The target was bacterial ribose 5-phosphate isomerase B, an enzyme that interconverts ribose 5-phosphate and ribulose 5-phosphate. Its site was a surface of helices and adjoining loops, with both hydrophobic and charged side chains.

Target sequence: MDIYVGADHAGFELKQLLLPLLAPYGRVVDVGTHSNESVDYPDFARLVCEGVQGHENACGVLICGTGVGMSIAANRFNGIRAALCHDGGFTARLARQHNDANVLCLGSRLSTLELASASVTLFFETSFEGGRHSRRVEKLESLCE

Starting minibinder, 71 residues: MSLFDRIRDAFARFLSREYVEALRRARRAIREMAGGDEGERRRIQARAAPANPRRSLREMEEVDRFLDSLD

All structures and outcomes described here were computed predictions, untested by experiment.

Initially, binder helix 2 lay against target Ala118, Thr121 and Leu122, helix 3 met target Leu17 and Glu114, and helix 4 reached target Thr112 and Leu115. Each variant was made by mutating the best binder so far, the incumbent, and was compared with it.

With p.Tyr19Asp + p.Ala51Asp, predicted binding went up. Binder Tyr19 had hydrogen-bonded to the backbone of target Asp87 and rested against Gly88, Gly89 and Phe90. Asp19 stayed against target Phe90, reached Leu122 and formed a salt bridge with Arg93. In a binder loop, Asp51 added a salt bridge to the existing contact with target Arg109. Pairing carboxylates with these arginines probably helped, although neither mutation was tested alone. Both were carried forward.

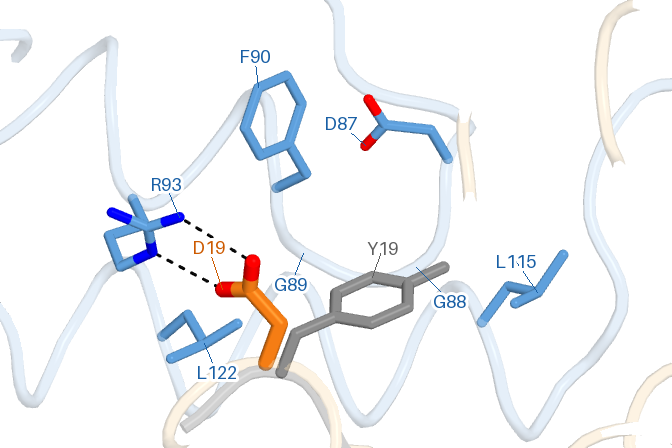
The p.Tyr19Asp site, with the old side chain gray, the new one orange, and target residues including Phe90 and Arg93 blue. The close-ups each come from a single predicted structure, whose polar contacts are dashed; some don't hold up in repeat predictions, and the text doesn't count them.

When p.Met33Tyr + p.Gln45Lys + p.Ala48Gly + p.Asp51Glu was made, binding was expected to be far poorer. No reliable complex emerged, leaving the new contacts unknown. Glycine may have destabilized helix 3, and the longer Glu51 may have fitted target Arg109 less well.

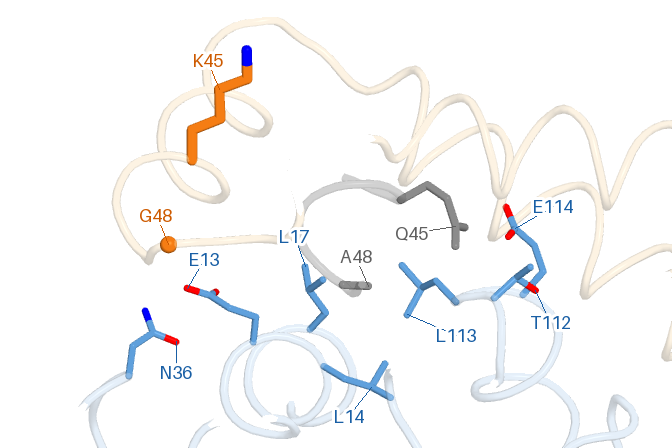
Mutations p.Ala48Gly + p.Gln45Lys, overlaid on the incumbent's pose near target Leu14, Leu113 and Glu114.

The binder carrying p.Ser16Val + p.Ala22Asp + p.Ala29Pro was predicted to bind far more weakly than the incumbent. Its placement was uncertain, but each mutation had a plausible cost. Valine could not reproduce the serine hydroxyl's hydrogen bonding near target Arg93, aspartate brought charge to where alanine had met target Ala118, Thr121 and Leu122, and proline tends to break helices.

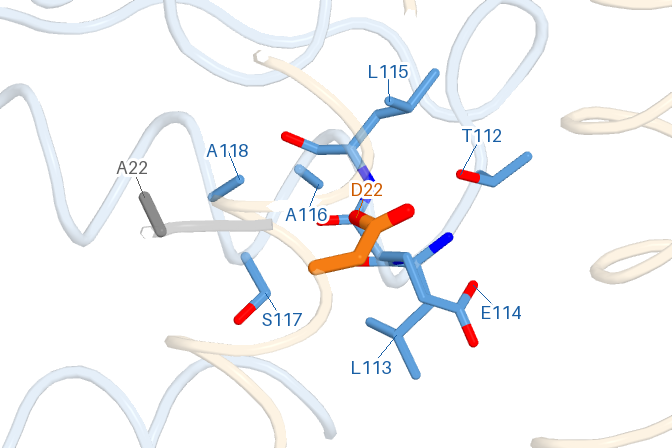
Mutation p.Ala22Asp, overlaid on the incumbent's pose with target Thr112 through Ala118.

The p.Ala26Leu + p.Ile30Ser + p.Arg41Lys + p.Gln45Pro variant engaged the target far less strongly in the model, and had no dependable binding geometry. All the replaced residues had contacted target Glu114, with binder Arg41 forming a salt bridge. Crowding by Leu26, lost hydrophobic packing at Ser30 or proline in helix 3 could each have contributed.

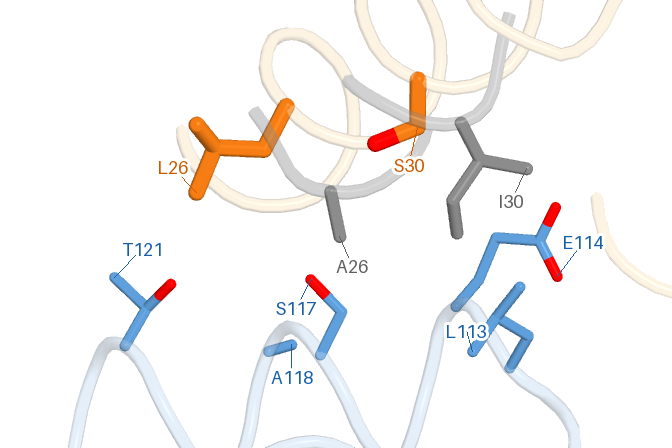
Mutations p.Ala26Leu + p.Ile30Ser, overlaid on the incumbent's pose near target Leu113, Glu114 and Ala118.

The predicted interaction of p.Ser16Phe + p.Glu18Lys + p.Arg25Gly + p.Arg47Gln lost much strength against the incumbent. Binder Arg25 and Arg47 had formed salt bridges with target Glu125 and Glu13, respectively. Removing those charges was a plausible cause, although the new complex was too uncertain to inspect.

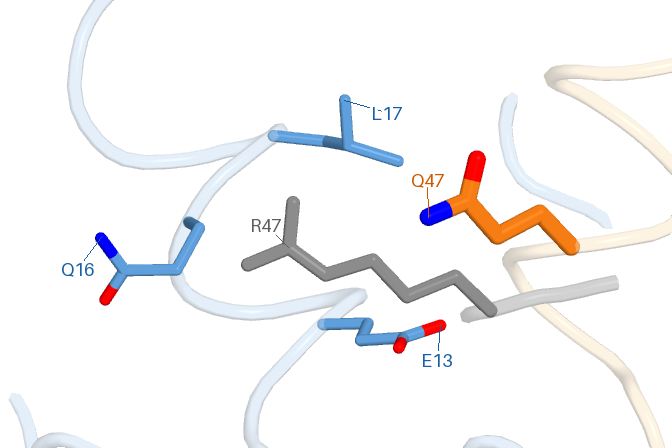
Mutation p.Arg47Gln beside target Glu13, Gln16 and Leu17.

With p.Phe11Ala + p.Ala22Val, computed binding went down. Binder position 11 lost its contact with target Asp87, while Val22 met the same residues as alanine had. Neighboring Leu23 lost touch with target Ala118, suggesting that the branched valine displaced helix 2. New contacts from binder Arg27 and Ala48 evidently did not compensate.

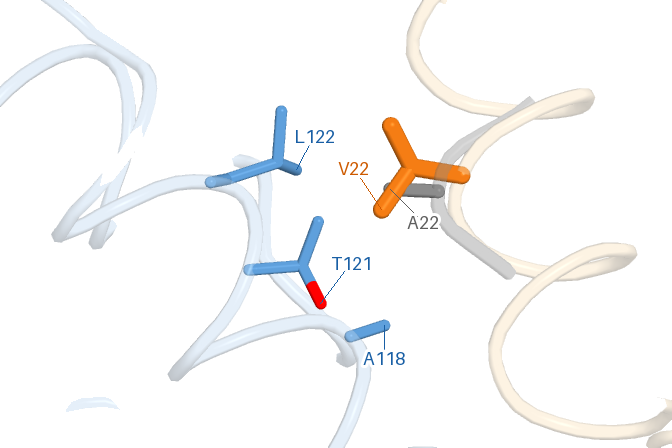
Mutation p.Ala22Val against target Ala118, Thr121 and Leu122.

When p.Phe11Glu + p.Arg41Phe + p.Asp51Pro + p.Glu59Arg was made, binding was predicted to be much poorer. The binder could not be placed reliably. It lacked the side chains that had formed salt bridges with target Glu114 and Arg109, a likely cost, and its charge beside target Thr112 was reversed.

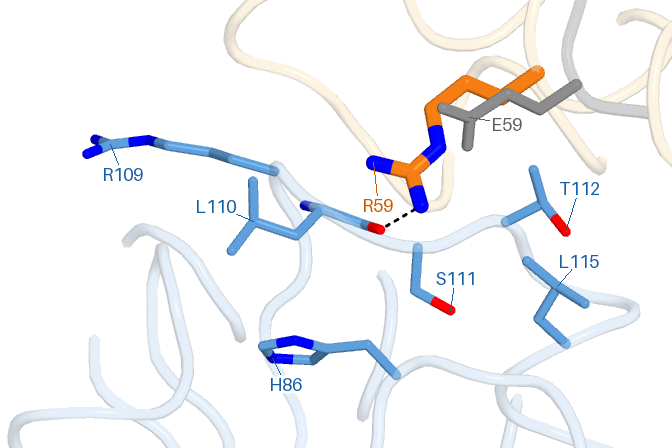
Mutation p.Glu59Arg near target Arg109, Thr112 and Leu115.

The binder carrying p.Gln45Val + p.Leu57Val + p.Val63Leu was predicted to bind more strongly. Binder Gln45 had hydrogen-bonded to target Glu114 and the Leu113 backbone, whereas Val45 only grazed Glu114. Binder position 63 shifted from target Leu115 to Glu114, and position 57 remained outside the interface. Binder Ala48 and Met60 gained packing against target Leu113 and Glu114, respectively, while binder Leu23 left Glu114. Repacking may thus have outweighed the lost hydrogen bonds. This variant became the incumbent.

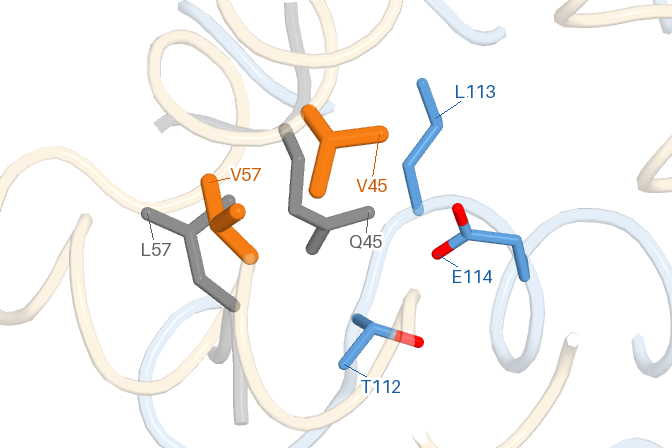
Mutations p.Gln45Val + p.Leu57Val with target Thr112, Leu113 and Glu114.

The p.Asp19Tyr + p.Ala22Ile + p.Met60Lys variant was modelled as engaging the target far less strongly. Restoring tyrosine exchanged the salt bridge to target Arg93 for a hydrogen bond to the Gly88 backbone. Binder Ile22 and Lys60 kept their predecessors' partners, but Leu23 again lost target Ala118. The parallel with Val22 suggested that there was little room for branching at that position.

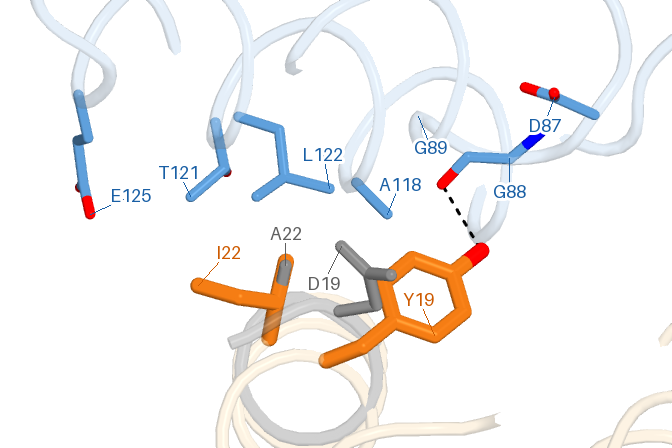
Mutations p.Asp19Tyr + p.Ala22Ile near target Gly88, Ala118 and Leu122.

The computed interaction of p.Arg25Asp + p.Met60Ala weakened greatly. The salt bridge to target Glu125 disappeared, binder Ala60 scarcely reached target Glu114, and binder Ala22 lost contact with target Thr121. Placing an acid near a glutamate probably hurt, although its effect could not be separated from the loss of methionine.

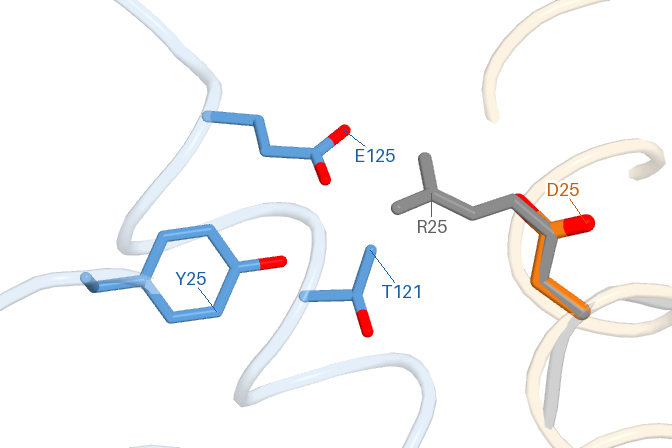
Mutation p.Arg25Asp with target Tyr25, Thr121 and Glu125.

With p.Phe14Ala + p.Glu18Ser + p.Met33Ile, predicted binding fell sharply. Binder Ala14 gained contact with target Phe90, and position 18 remained marginal. However, Ile33 lost methionine's packing against target Leu21, and binder Arg47 no longer lay against target Leu17. A shorter, branched side chain may have been unable to reach this hydrophobic patch.

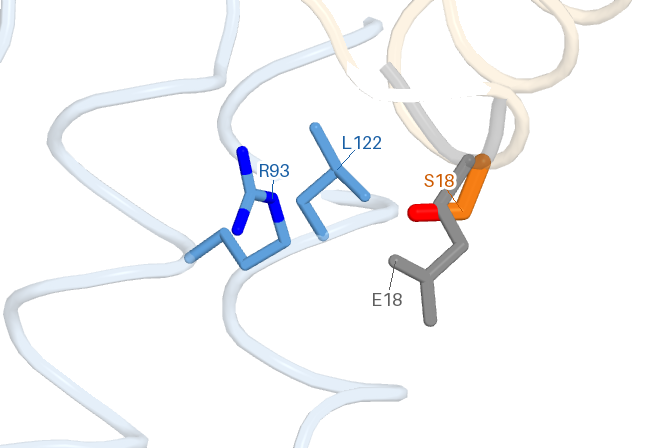
Mutation p.Glu18Ser near target Arg93 and Leu122.

When p.Ser16Thr + p.Ala22Asp + p.Asp51Glu was made, binding was expected to be far poorer. As with the earlier Asp22 variant, no trustworthy complex resulted. Burying a carboxylate against a largely nonpolar surface seemed a likely cost, though lengthening the acid paired with target Arg109 may also have mattered.

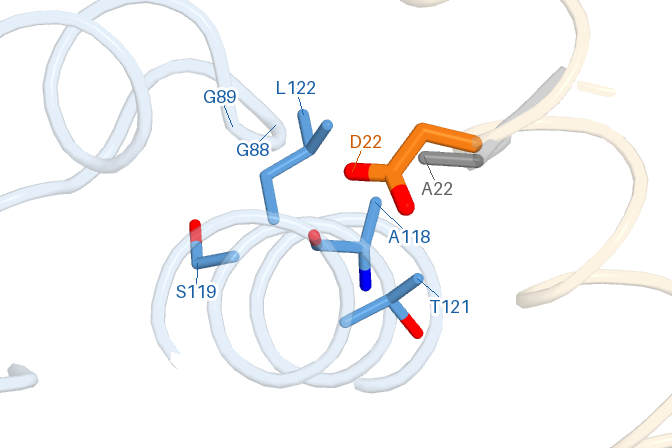
Mutation p.Ala22Asp, overlaid on the incumbent's pose near target Ala118, Thr121 and Leu122.

The binder carrying p.Phe14Tyr + p.Glu40Ala + p.Glu61Asp was predicted to bind about as strongly as the incumbent. Binder Tyr14 only brushed target Phe90, and positions 40 and 61 made no persistent contact before or after. The variant was not adopted.

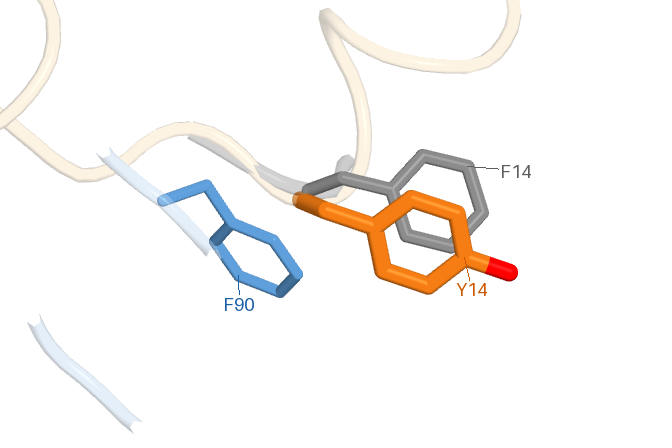
Mutation p.Phe14Tyr beside target Phe90.

The p.Asp5Glu + p.Ile7Leu + p.Phe14Tyr + p.Glu61Asp variant engaged the target more strongly in the model. This time binder Tyr14 settled against target Phe90, and binder Leu3 gained contact with target Leu115. The other mutated residues stayed off the interface. Because Tyr14 and Asp61 had just appeared in a neutral variant, the helix 1 mutations may have helped indirectly, or retaining Glu40 may have mattered. All four mutations were kept.

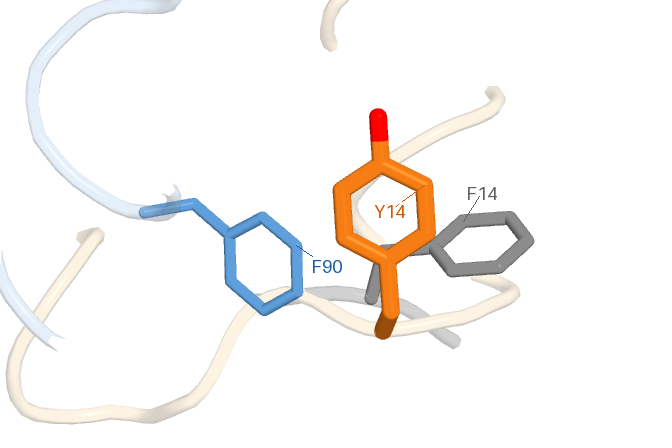
The p.Phe14Tyr site with target Phe90.

The predicted interaction of p.Phe4Leu + p.Phe11His + p.Glu38Pro gained strength over the incumbent. None of these positions touched the target consistently in either design, so the contacts did not explain the gain. The variant was carried forward.

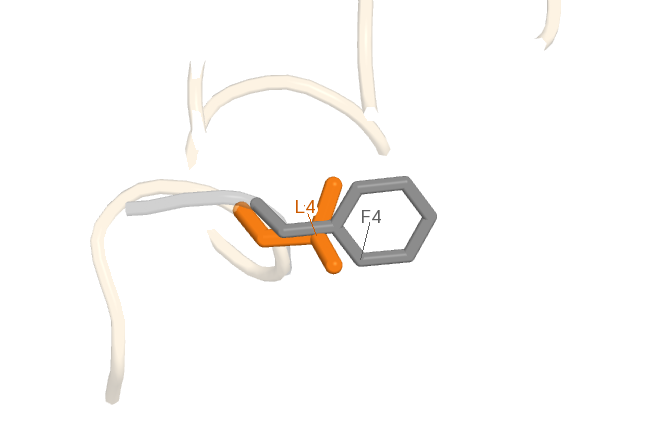
Mutation p.Phe4Leu, with no target residue close enough to be drawn.

With p.Ser16Val + p.Met33Arg, computed binding dropped steeply. The binder adopted a different pose, and position 16 lost its slight contact with target Arg93. Binder Arg33 left target Leu21 and merely skimmed Pro20, Ala23 and Pro24, consistent with a charged side chain being poorly suited to methionine's hydrophobic site.

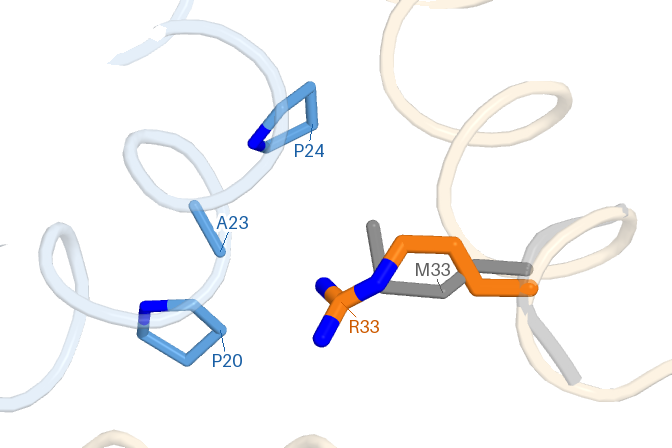
Mutation p.Met33Arg near target Pro20, Ala23 and Pro24, with the old binder overlaid on the new pose.

When p.Glu18Lys + p.Leu23Val + p.Met33Leu was made, binding was predicted to be far poorer. Binder Lys18 remained peripheral, Val23 kept target Ala118 but traded Gly88 for Leu115, and binder Leu33 lost target Leu21, only grazing Leu17. Although binder Leu63 gained target Leu115, binder Arg47 lost its packing against target Leu17, and binder Arg55 its hydrogen bond to the target Arg109 backbone. The resemblance to the Ile33 variant suggested that methionine's reach mattered as well as its hydrophobicity.

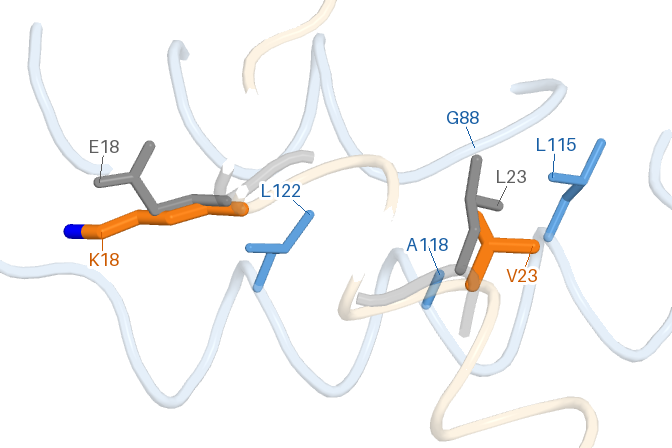
Mutations p.Leu23Val + p.Glu18Lys with target Gly88, Leu115, Ala118 and Leu122.

The best design overall was the incumbent established by p.Phe4Leu + p.Phe11His + p.Glu38Pro. It also carried p.Asp5Glu + p.Ile7Leu + p.Phe14Tyr + p.Tyr19Asp + p.Gln45Val + p.Ala51Asp + p.Leu57Val + p.Glu61Asp + p.Val63Leu. Its interface was modelled with confidence, and its predicted binding was far better than that of the starting design.

Final sequence: MSLLERLRDAHARYLSREDVEALRRARRAIREMAGGDPGERRRIVARAAPDNPRRSVREMDELDRFLDSLD

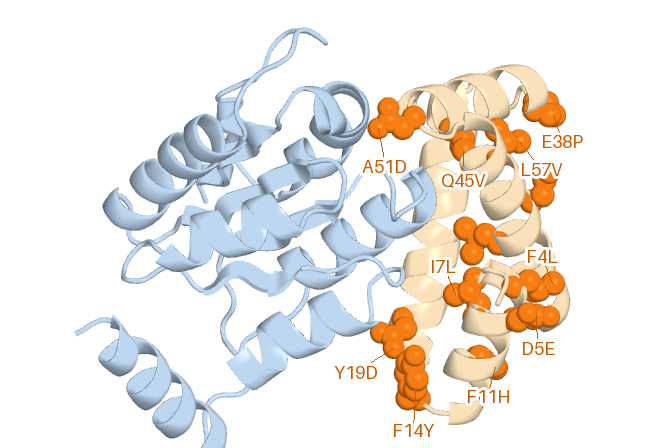
The final complex, with the target pale blue, the binder pale orange, and side chains that differ from the start as orange spheres.

Taken together, the predictions favored close nonpolar packing bordered by complementary charges, although the role of each position was inferred from combined mutations. The packing came from small alanines at binder positions 22 and 26 and from Leu23, all against target Ala118, with binder Ile30 and Ala48 against target Leu113. A long, flexible Met33 reached target Leu21, binder Ile44 covered target Leu17, and binder Tyr14 and Leu15 met target Phe90. Around these, the models favored short acids at binder positions 19 and 51, facing target Arg93 and Arg109, and arginines at binder positions 25, 41 and 47, facing target Glu125, Glu114 and Glu13. Hydrogen bonds from binder position 45 were dispensable. The predictions disfavored variants that put bulk or charge at position 22, replaced Met33, disturbed the salt bridges, or introduced proline into the target-facing stretches of helices 2 and 3.